Substitutions in a nanobody designed against a Cohaesibacter NTF2 family protein

The starting design was a 120-residue nanobody modelled against a nuclear transport factor 2 family protein from Cohaesibacter. It sat across the target's first helix, with its framework along the N-terminal tail and CDR2 reaching a neighbouring strand.

Target sequence: MTNTVPIAVLRYFAARSPQAVVNCFSDDGTAMDEGNMYHGKAEILQWREAASKIQFEEEILSSRQDGSQTIVSCRLTGDFKGSPVNLDFCFELDGDQVSRLEIA

Starting nanobody: QVQLVETGGGLVQAGGSLRLSCAASGNIDNIQTMGWFRQAPGKQRELVAAILNYGGIIYADSVKGRFTISRDNTKGSVYLQMNSLKPEDTAVYYCAADQRLSPGKYEEYWGRGTQVTVSS

This is the structural model for those sequences.
Amino acid sequence: MTNTVPIAVLRYFAARSPQAVVNCFSDDGTAMDEGNMYHGKAEILQWREAASKIQFEEEILSSRQDGSQTIVSCRLTGDFKGSPVNLDFCFELDGDQVSRLEIA
Amino acid sequence: QVQLVETGGGLVQAGGSLRLSCAASGNIDNIQTMGWFRQAPGKQRELVAAILNYGGIIYADSVKGRFTISRDNTKGSVYLQMNSLKPEDTAVYYCAADQRLSPGKYEEYWGRGTQVTVSS
């Protein structure tokens, strides 16, 4: 029986720097954003450093479990094409760390 | 070390309300997240609501609009106001806290839980 809402998901949203986000992932963890996949901590760091150059706000709307995934719905508003937008952050975990994040 | 103590559980009729309280004590520096989880018999433990150090709030879909989480920053306390309770809300409710010890190093704390029973 898997843990359905681990604190690791909350750590992701509490993270306030690119390195803090990276620290939430397992060593071979992946993130997918805007159709691009980032594999491992070095690529995830590059992804978050690039994202940090865009001013945006992230409003957490709600969360749910769907099988082994924890899904957090967010509204993003900021200096990007398509703002505002609602996105789902879909987390899969390995122990206390994020093994896969897909944002769509 | 952080200790979490829940109070406020009990038996309530469907449609009723309860307010849960969680008091944190000990070394409460750098607690970045506090929240409530629940576990019903035969089910996985699930997030109910959490409040983050910068004030962001997460609710499970199943409780949004009925439950309200709040925090008293002066007392290190977190609360869950539960309105319009349903029999499916019956569960043990756990307070949880996540403390950042250093970059990349965290410690989870859990209370013993408090029973909420909603009768039809």

Numbering is sequential along each chain, not by an antibody scheme. Binder Asp98, Tyr106 and Glu108 surrounded target Arg11, while binder Thr33, Ala50 and Ile58 covered target Leu10. All structures and outcomes here came from prediction, and no affinity was measured. Each step was compared with the parent sequence, meaning the best design up to then, and only improvements were carried forward.

The first step, p.Glu108Asp, gave far lower predicted affinity. Glu108 had rested on target Ile7 and formed a salt bridge with target Arg11, despite lying near the like-charged target Asp96. Aspartate is one methylene shorter and may not have reached, but the variant could not be placed reliably.

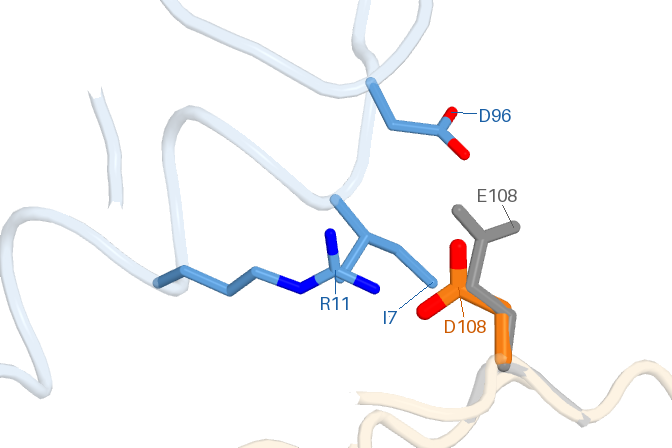
The p.Glu108Asp variant is overlaid on the parent pose, with the old side chain gray, the new one orange, and target Ile7, Arg11 and Asp96 blue. These views use one predicted model apiece and draw its polar contacts as dashes; some don't hold up in repeat predictions, and the text doesn't count them.

With p.Ile58Gly, predicted affinity also fell sharply. Ile58 had lain against target Leu10 and Ile60. No dependable pose emerged, but glycine would leave that hydrophobic patch uncovered and could loosen the binder's backbone.

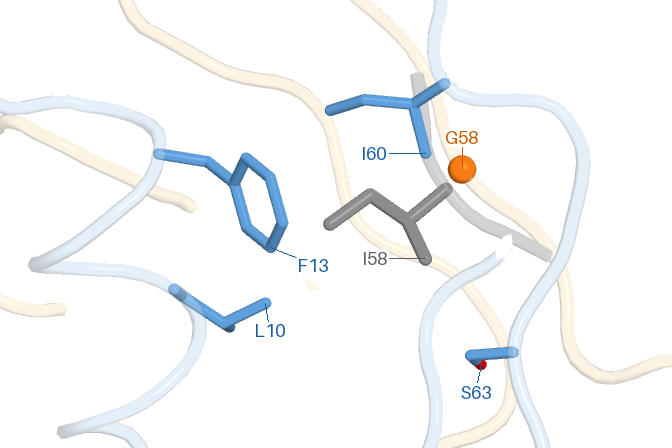
The p.Ile58Gly variant is overlaid on the parent pose near target Leu10 and Ile60.

Combining p.Thr33Val and p.Asp98Tyr made predicted affinity much lower. Thr33 had touched target Leu10, and Asp98 had paired with target Arg11. The new binding mode was uncertain. Replacing a small acid with a bulky neutral ring is a plausible cause, though neither substitution was tested alone.

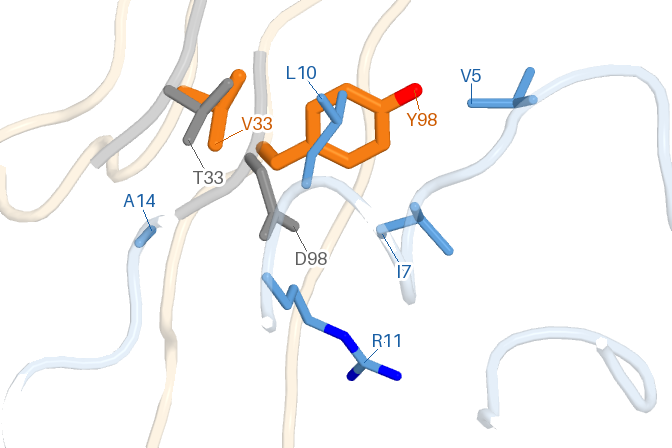
The substitutions p.Asp98Tyr and p.Thr33Val appear with target Ile7, Leu10 and Arg11.

The pair p.Gln32Glu and p.Asp98Glu lowered predicted affinity. Binder position 32 now only grazed target Ala14. Glu98 kept the salt bridge to target Arg11, but binder Glu108 lost its own, so the longer acid may have disturbed how they shared the arginine.

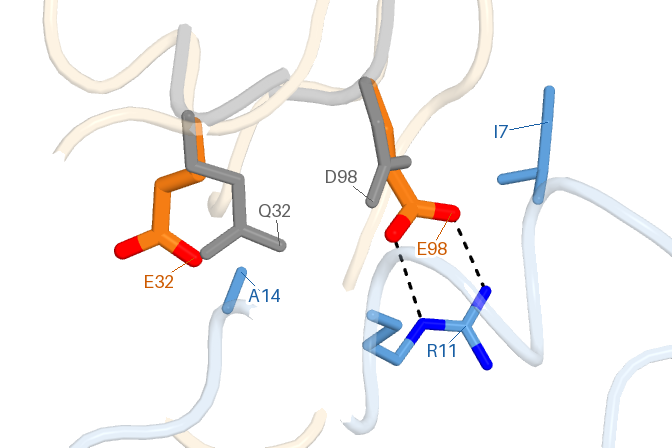
Target Ile7, Arg11 and Ala14 are drawn beside p.Asp98Glu and p.Gln32Glu.

After p.Tyr54Phe and p.Ala97Thr, predicted affinity was about unchanged. Without its hydroxyl, the ring stayed on target Arg16 but lost its contact with target Ala14 and its hydrogen bond to the target Phe13 backbone. Thr97 just brushed target Ile7. Backbone hydrogen bonds to target Ser63 were also lost, and the contacts do not explain why this cost so little.

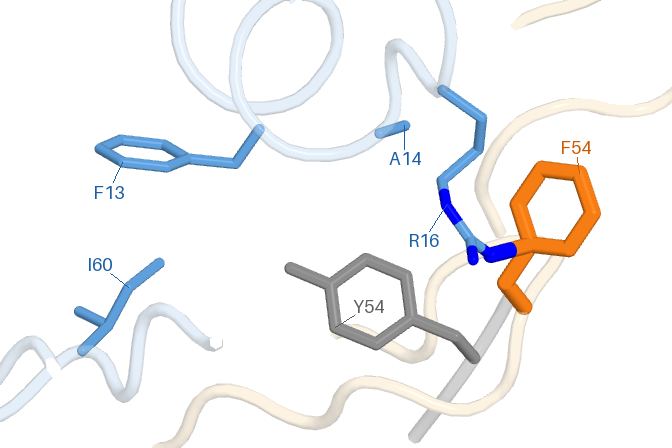
The substitution p.Tyr54Phe is shown with target Phe13, Ala14 and Arg16.

A step carrying p.Ile57Phe, p.Tyr59Glu and p.Tyr106Pro had far lower predicted affinity. In the parent sequence, Ile57 hardly met the target, Tyr59 bonded through its backbone to target Ser63, and Tyr106 leaned on target Arg11. Proline could have distorted CDR3, but no trustworthy pose was available and the effects cannot be separated.

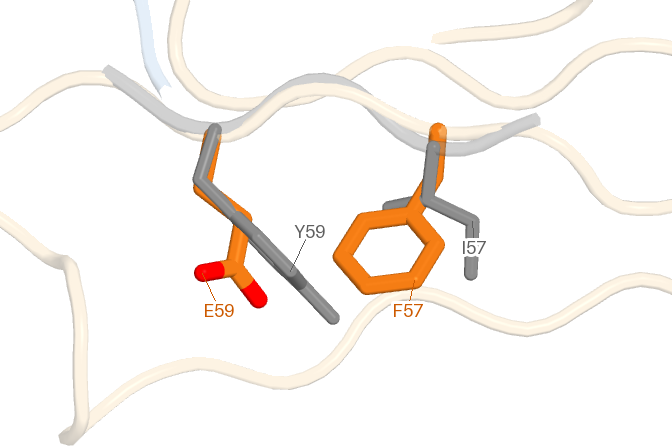
The substitutions p.Ile57Phe and p.Tyr59Glu are overlaid on the parent pose.

Next, p.Gly56Lys gave far higher predicted affinity and entered the parent sequence. Glycine had made no steady contact. Lysine formed a salt bridge with target Glu58, hydrogen bonded to the target Phe13 backbone and lay against target Ile60, using both its charged tip and its aliphatic stem. Elsewhere, the framework gained contacts with target Met1 and Asn3, while binder Thr33 and Ala50 eased off target Leu10 and binder Tyr54 lost its hydrogen bond.

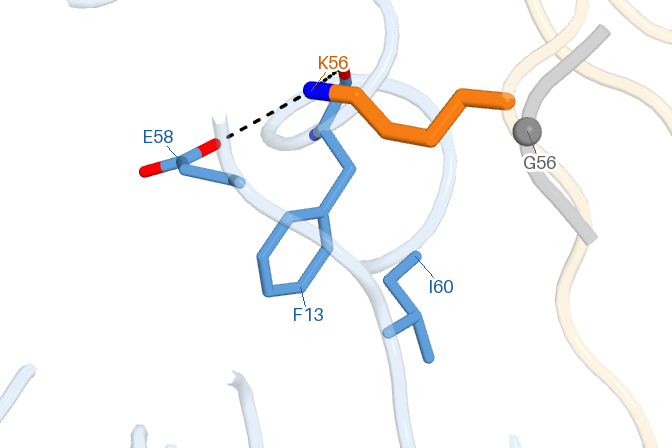
Target Phe13, Glu58 and Ile60 are drawn around p.Gly56Lys.

Together, p.Tyr54Phe, p.Pro103Val and p.Tyr106Leu lowered predicted affinity greatly. The old residues had touched target Arg16, Asn23 (faintly) and Arg11, respectively, and the variant had no convincing placement. Since Phe54 had been tolerated earlier, the CDR3 substitutions seem the likelier cause.

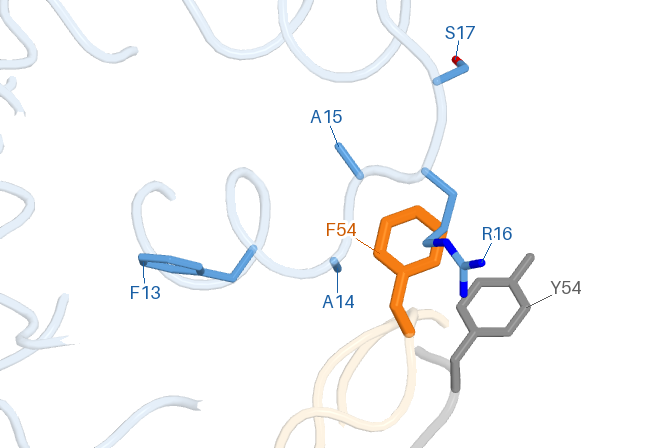
The substitution p.Tyr54Phe is overlaid on the parent pose near target Phe13, Ala14 and Arg16.

With p.Thr33Val and p.Tyr54Asn, predicted affinity was higher, and both were kept. Valine, with a methyl in place of threonine's hydroxyl, settled onto target Leu10, as did binder Leu47. Asn54 retained contact with target Arg16, added target Ala14 and hydrogen bonded to the target Phe13 backbone. Either the better hydrophobic match or the compact amide could have been responsible.

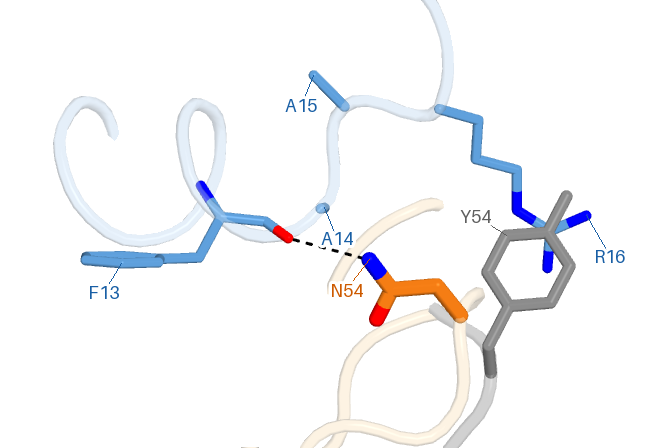
The substitution p.Tyr54Asn appears beside target Phe13, Ala14 and Arg16.

The substitution p.Asn54Glu left predicted affinity essentially level. Glutamate exchanged the hydrogen bond to target Phe13 for a salt bridge with target Arg16, while binder Gln32 and Asn53 took up contact with target Ala14. The trade appeared even, and Asn54 stayed.

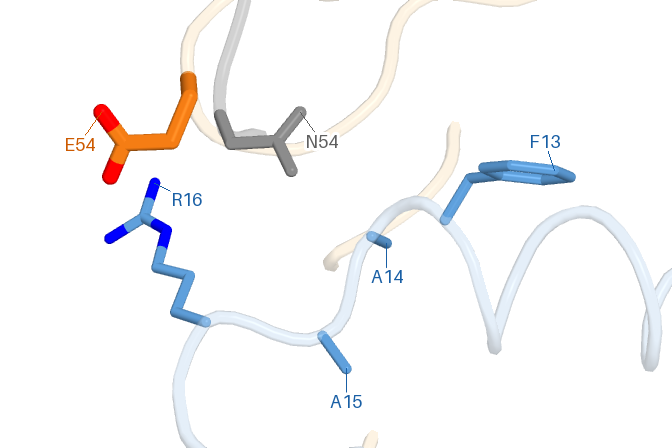
Target Phe13, Ala14 and Arg16 are shown with p.Asn54Glu.

Making p.Lys56Ser and p.Ile58Asn together produced much lower predicted affinity. Serine scarcely reached target Glu58 and lost both the salt bridge and the bond to target Phe13. Asn58 kept target Ile60 but left Leu10. Both losses fit earlier results at these positions.

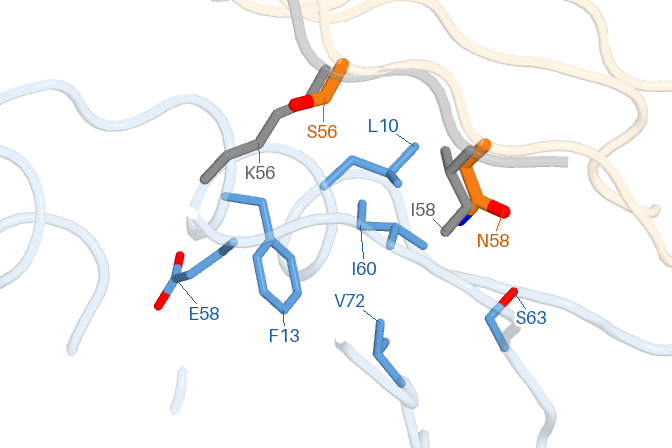
The substitutions p.Ile58Asn and p.Lys56Ser appear with target Leu10, Phe13, Glu58 and Ile60.

The combination of p.Gln32Leu, p.Arg100Glu and p.Tyr106Phe raised predicted affinity and became the parent sequence. Phe106 stayed on target Arg11 and also met target Asn23. Leu32 remained peripheral, and Glu100 grazed that asparagine where arginine had made no steady contact. Binder Gln39 and Trp110 gained contacts with target Met1 and Asn3. The added packing may have helped, but no single substitution can be credited.

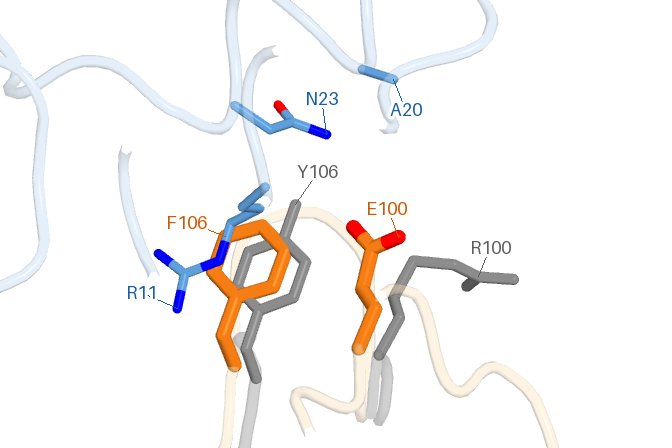
Target Arg11, Ala20 and Asn23 are drawn with p.Tyr106Phe and p.Arg100Glu.

For p.Ile58Val with p.Gly104Tyr, predicted affinity was lower. Val58 touched target Leu10 as well as Ile60, and Tyr104 pressed on target Asn23, which glycine had only skimmed. These gains do not explain the decline.

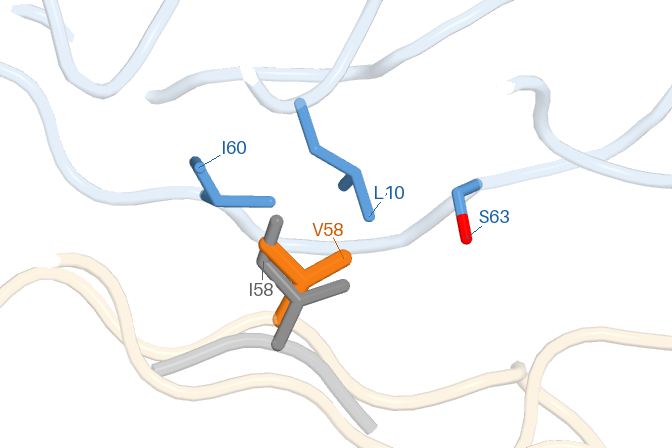
The substitution p.Ile58Val is shown near target Leu10, Ile60 and Ser63.

On its own, p.Asp98Thr reduced predicted affinity. Threonine still touched target Ile7, but offered target Arg11 a neutral hydrogen bond in place of a salt bridge, suggesting that the charge mattered. Binder Gln39 and Gln44 also lost contacts with target Met1 and Thr2.

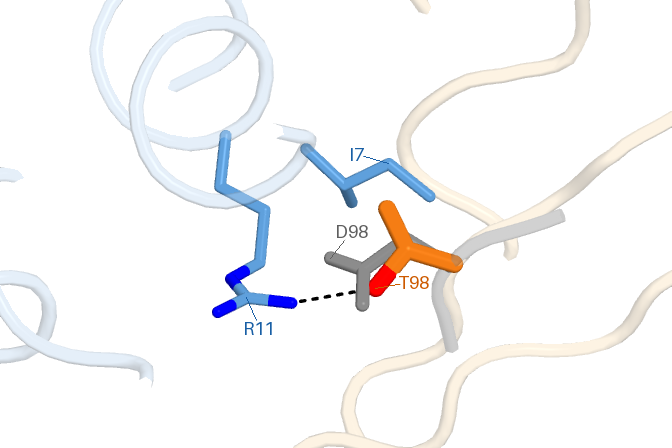
Target Ile7 and Arg11 appear beside p.Asp98Thr.

With p.Leu52Phe, p.Asn54Ala and p.Asp98Ser, predicted affinity dropped steeply. Phe52 added target Leu10 to its contacts, but Ala54 lacked asparagine's hydrogen bonds to the backbone of target Phe13 and Ala14. Ser98 only hydrogen bonded to target Arg11, and the hold on the target's tail loosened. Those losses probably outweighed a regained salt bridge from binder Glu108.

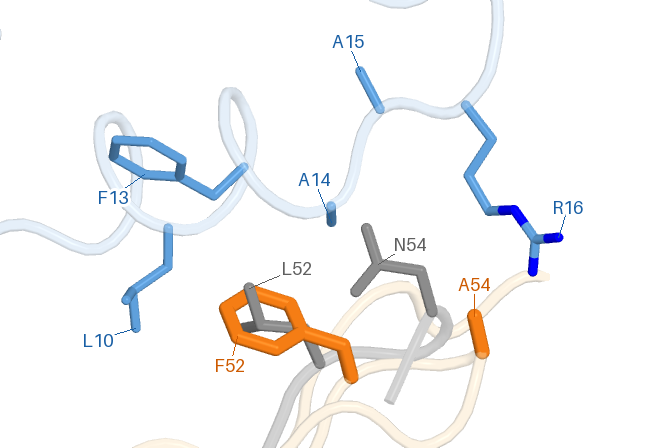
The substitutions p.Leu52Phe and p.Asn54Ala are shown with target Leu10, Phe13, Ala14 and Arg16.

The single substitution p.Glu108Trp brought far lower predicted affinity. Both side chains touched target Ile7, but binder Phe37 came away from target Asn3 and Ile7, and binder Gln39 from target Met1. The bulky indole may have displaced the framework, and it also removed an acid near target Arg11.

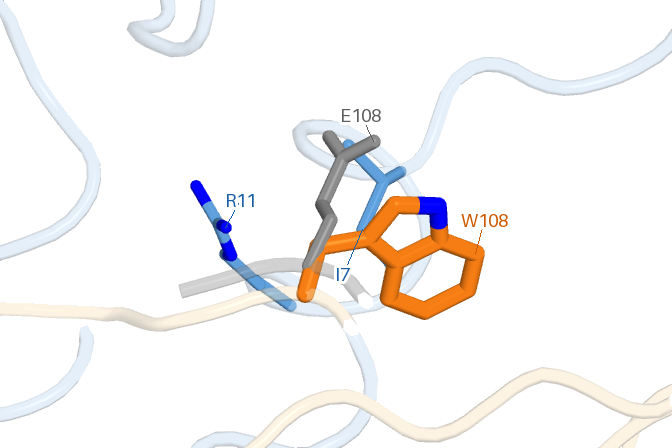
Target Ile7 and Arg11 are drawn with p.Glu108Trp.

Pairing p.Pro103Arg with p.Phe106Val led to lower predicted affinity. Arg103 lost proline's faint contact with target Asn23, and Val106 kept target Arg11 but no longer reached Asn23. The smaller side chain or a more flexible loop could account for this.

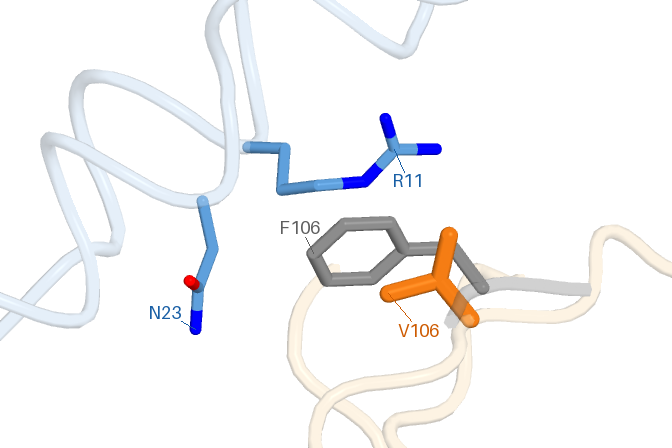
The substitution p.Phe106Val appears with target Arg11 and Asn23.

Introducing p.Asn53Val and p.Ile58Val made no appreciable difference to predicted affinity, and neither was kept. Binder position 53 swapped a backbone hydrogen bond to target Arg16 for packing against it. Val58 preserved contact with target Ile60, so a slightly smaller hydrophobe seemed acceptable here.

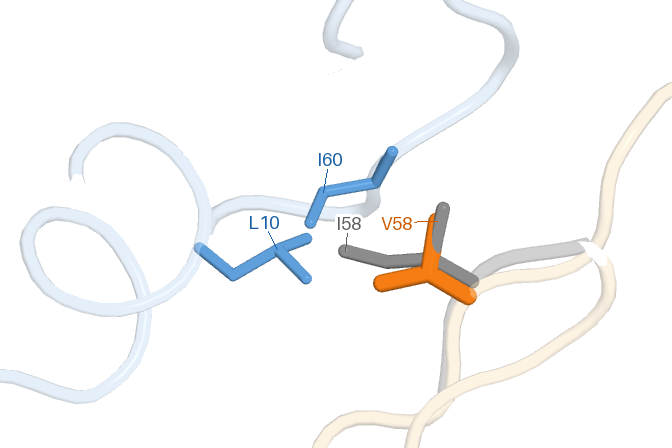
Target Leu10 and Ile60 are shown beside p.Ile58Val.

With p.Phe106Arg, predicted affinity came out lower. Arginine gained a salt bridge to target Asp96 and a hydrogen bond to the target Asn23 backbone, but put positive charge against target Arg11, where the neutral ring had rested. Repulsion, along with lost framework contacts to target Thr2 and Asn3, probably outweighed those gains.

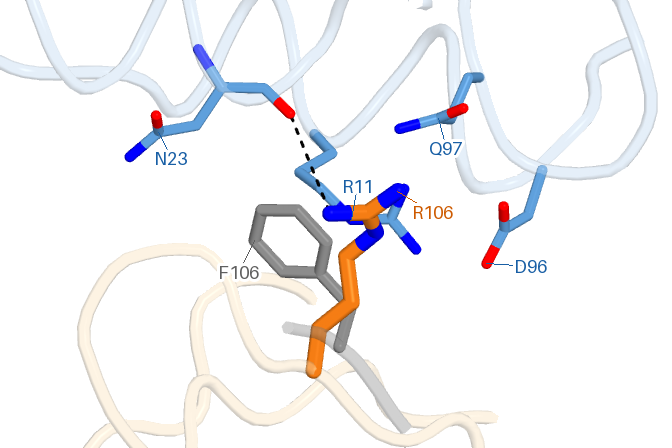
The substitution p.Phe106Arg is drawn with target Arg11, Asn23 and Asp96.

The best design overall carried p.Gln32Leu, p.Thr33Val, p.Tyr54Asn, p.Gly56Lys, p.Arg100Glu and p.Tyr106Phe. Its interface was confidently modelled, and its predicted affinity was far higher than that of the starting design.

Final nanobody: QVQLVETGGGLVQAGGSLRLSCAASGNIDNILVMGWFRQAPGKQRELVAAILNNGKIIYADSVKGRFTISRDNTKGSVYLQMNSLKPEDTAVYYCAADQELSPGKFEEYWGRGTQVTVSS

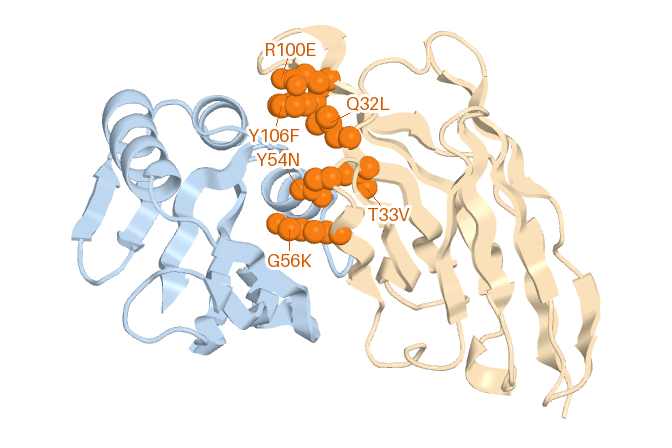
The final complex is shown with the target pale blue, the binder pale orange and the substituted side chains as orange spheres.

For this target, the predictions favored complementary charges on either side of a hydrophobic centre. The clearest gain came from binder Lys56, which reached target Glu58 and the Phe13 backbone. Around target Arg11, they favored binder Asp98, an aromatic ring at 106, and Glu108 resting on target Ile7. Between these sites, binder Val33, Leu47, Leu52 and Ile58 covered target Leu10, Phe13 and Ile60. Binder position 54 was more permissive, with asparagine and glutamate about equal. Framework residues, including Phe37, Gln44 and Arg45, held the target's tail, though they were never varied.

The predictions argued against removing the side chain at binder position 58, neutralizing 98, shortening or greatly enlarging 108, and placing a positive charge at 106. Extra contacts alone did not ensure higher predicted affinity, so each new one should be weighed against what it displaces elsewhere.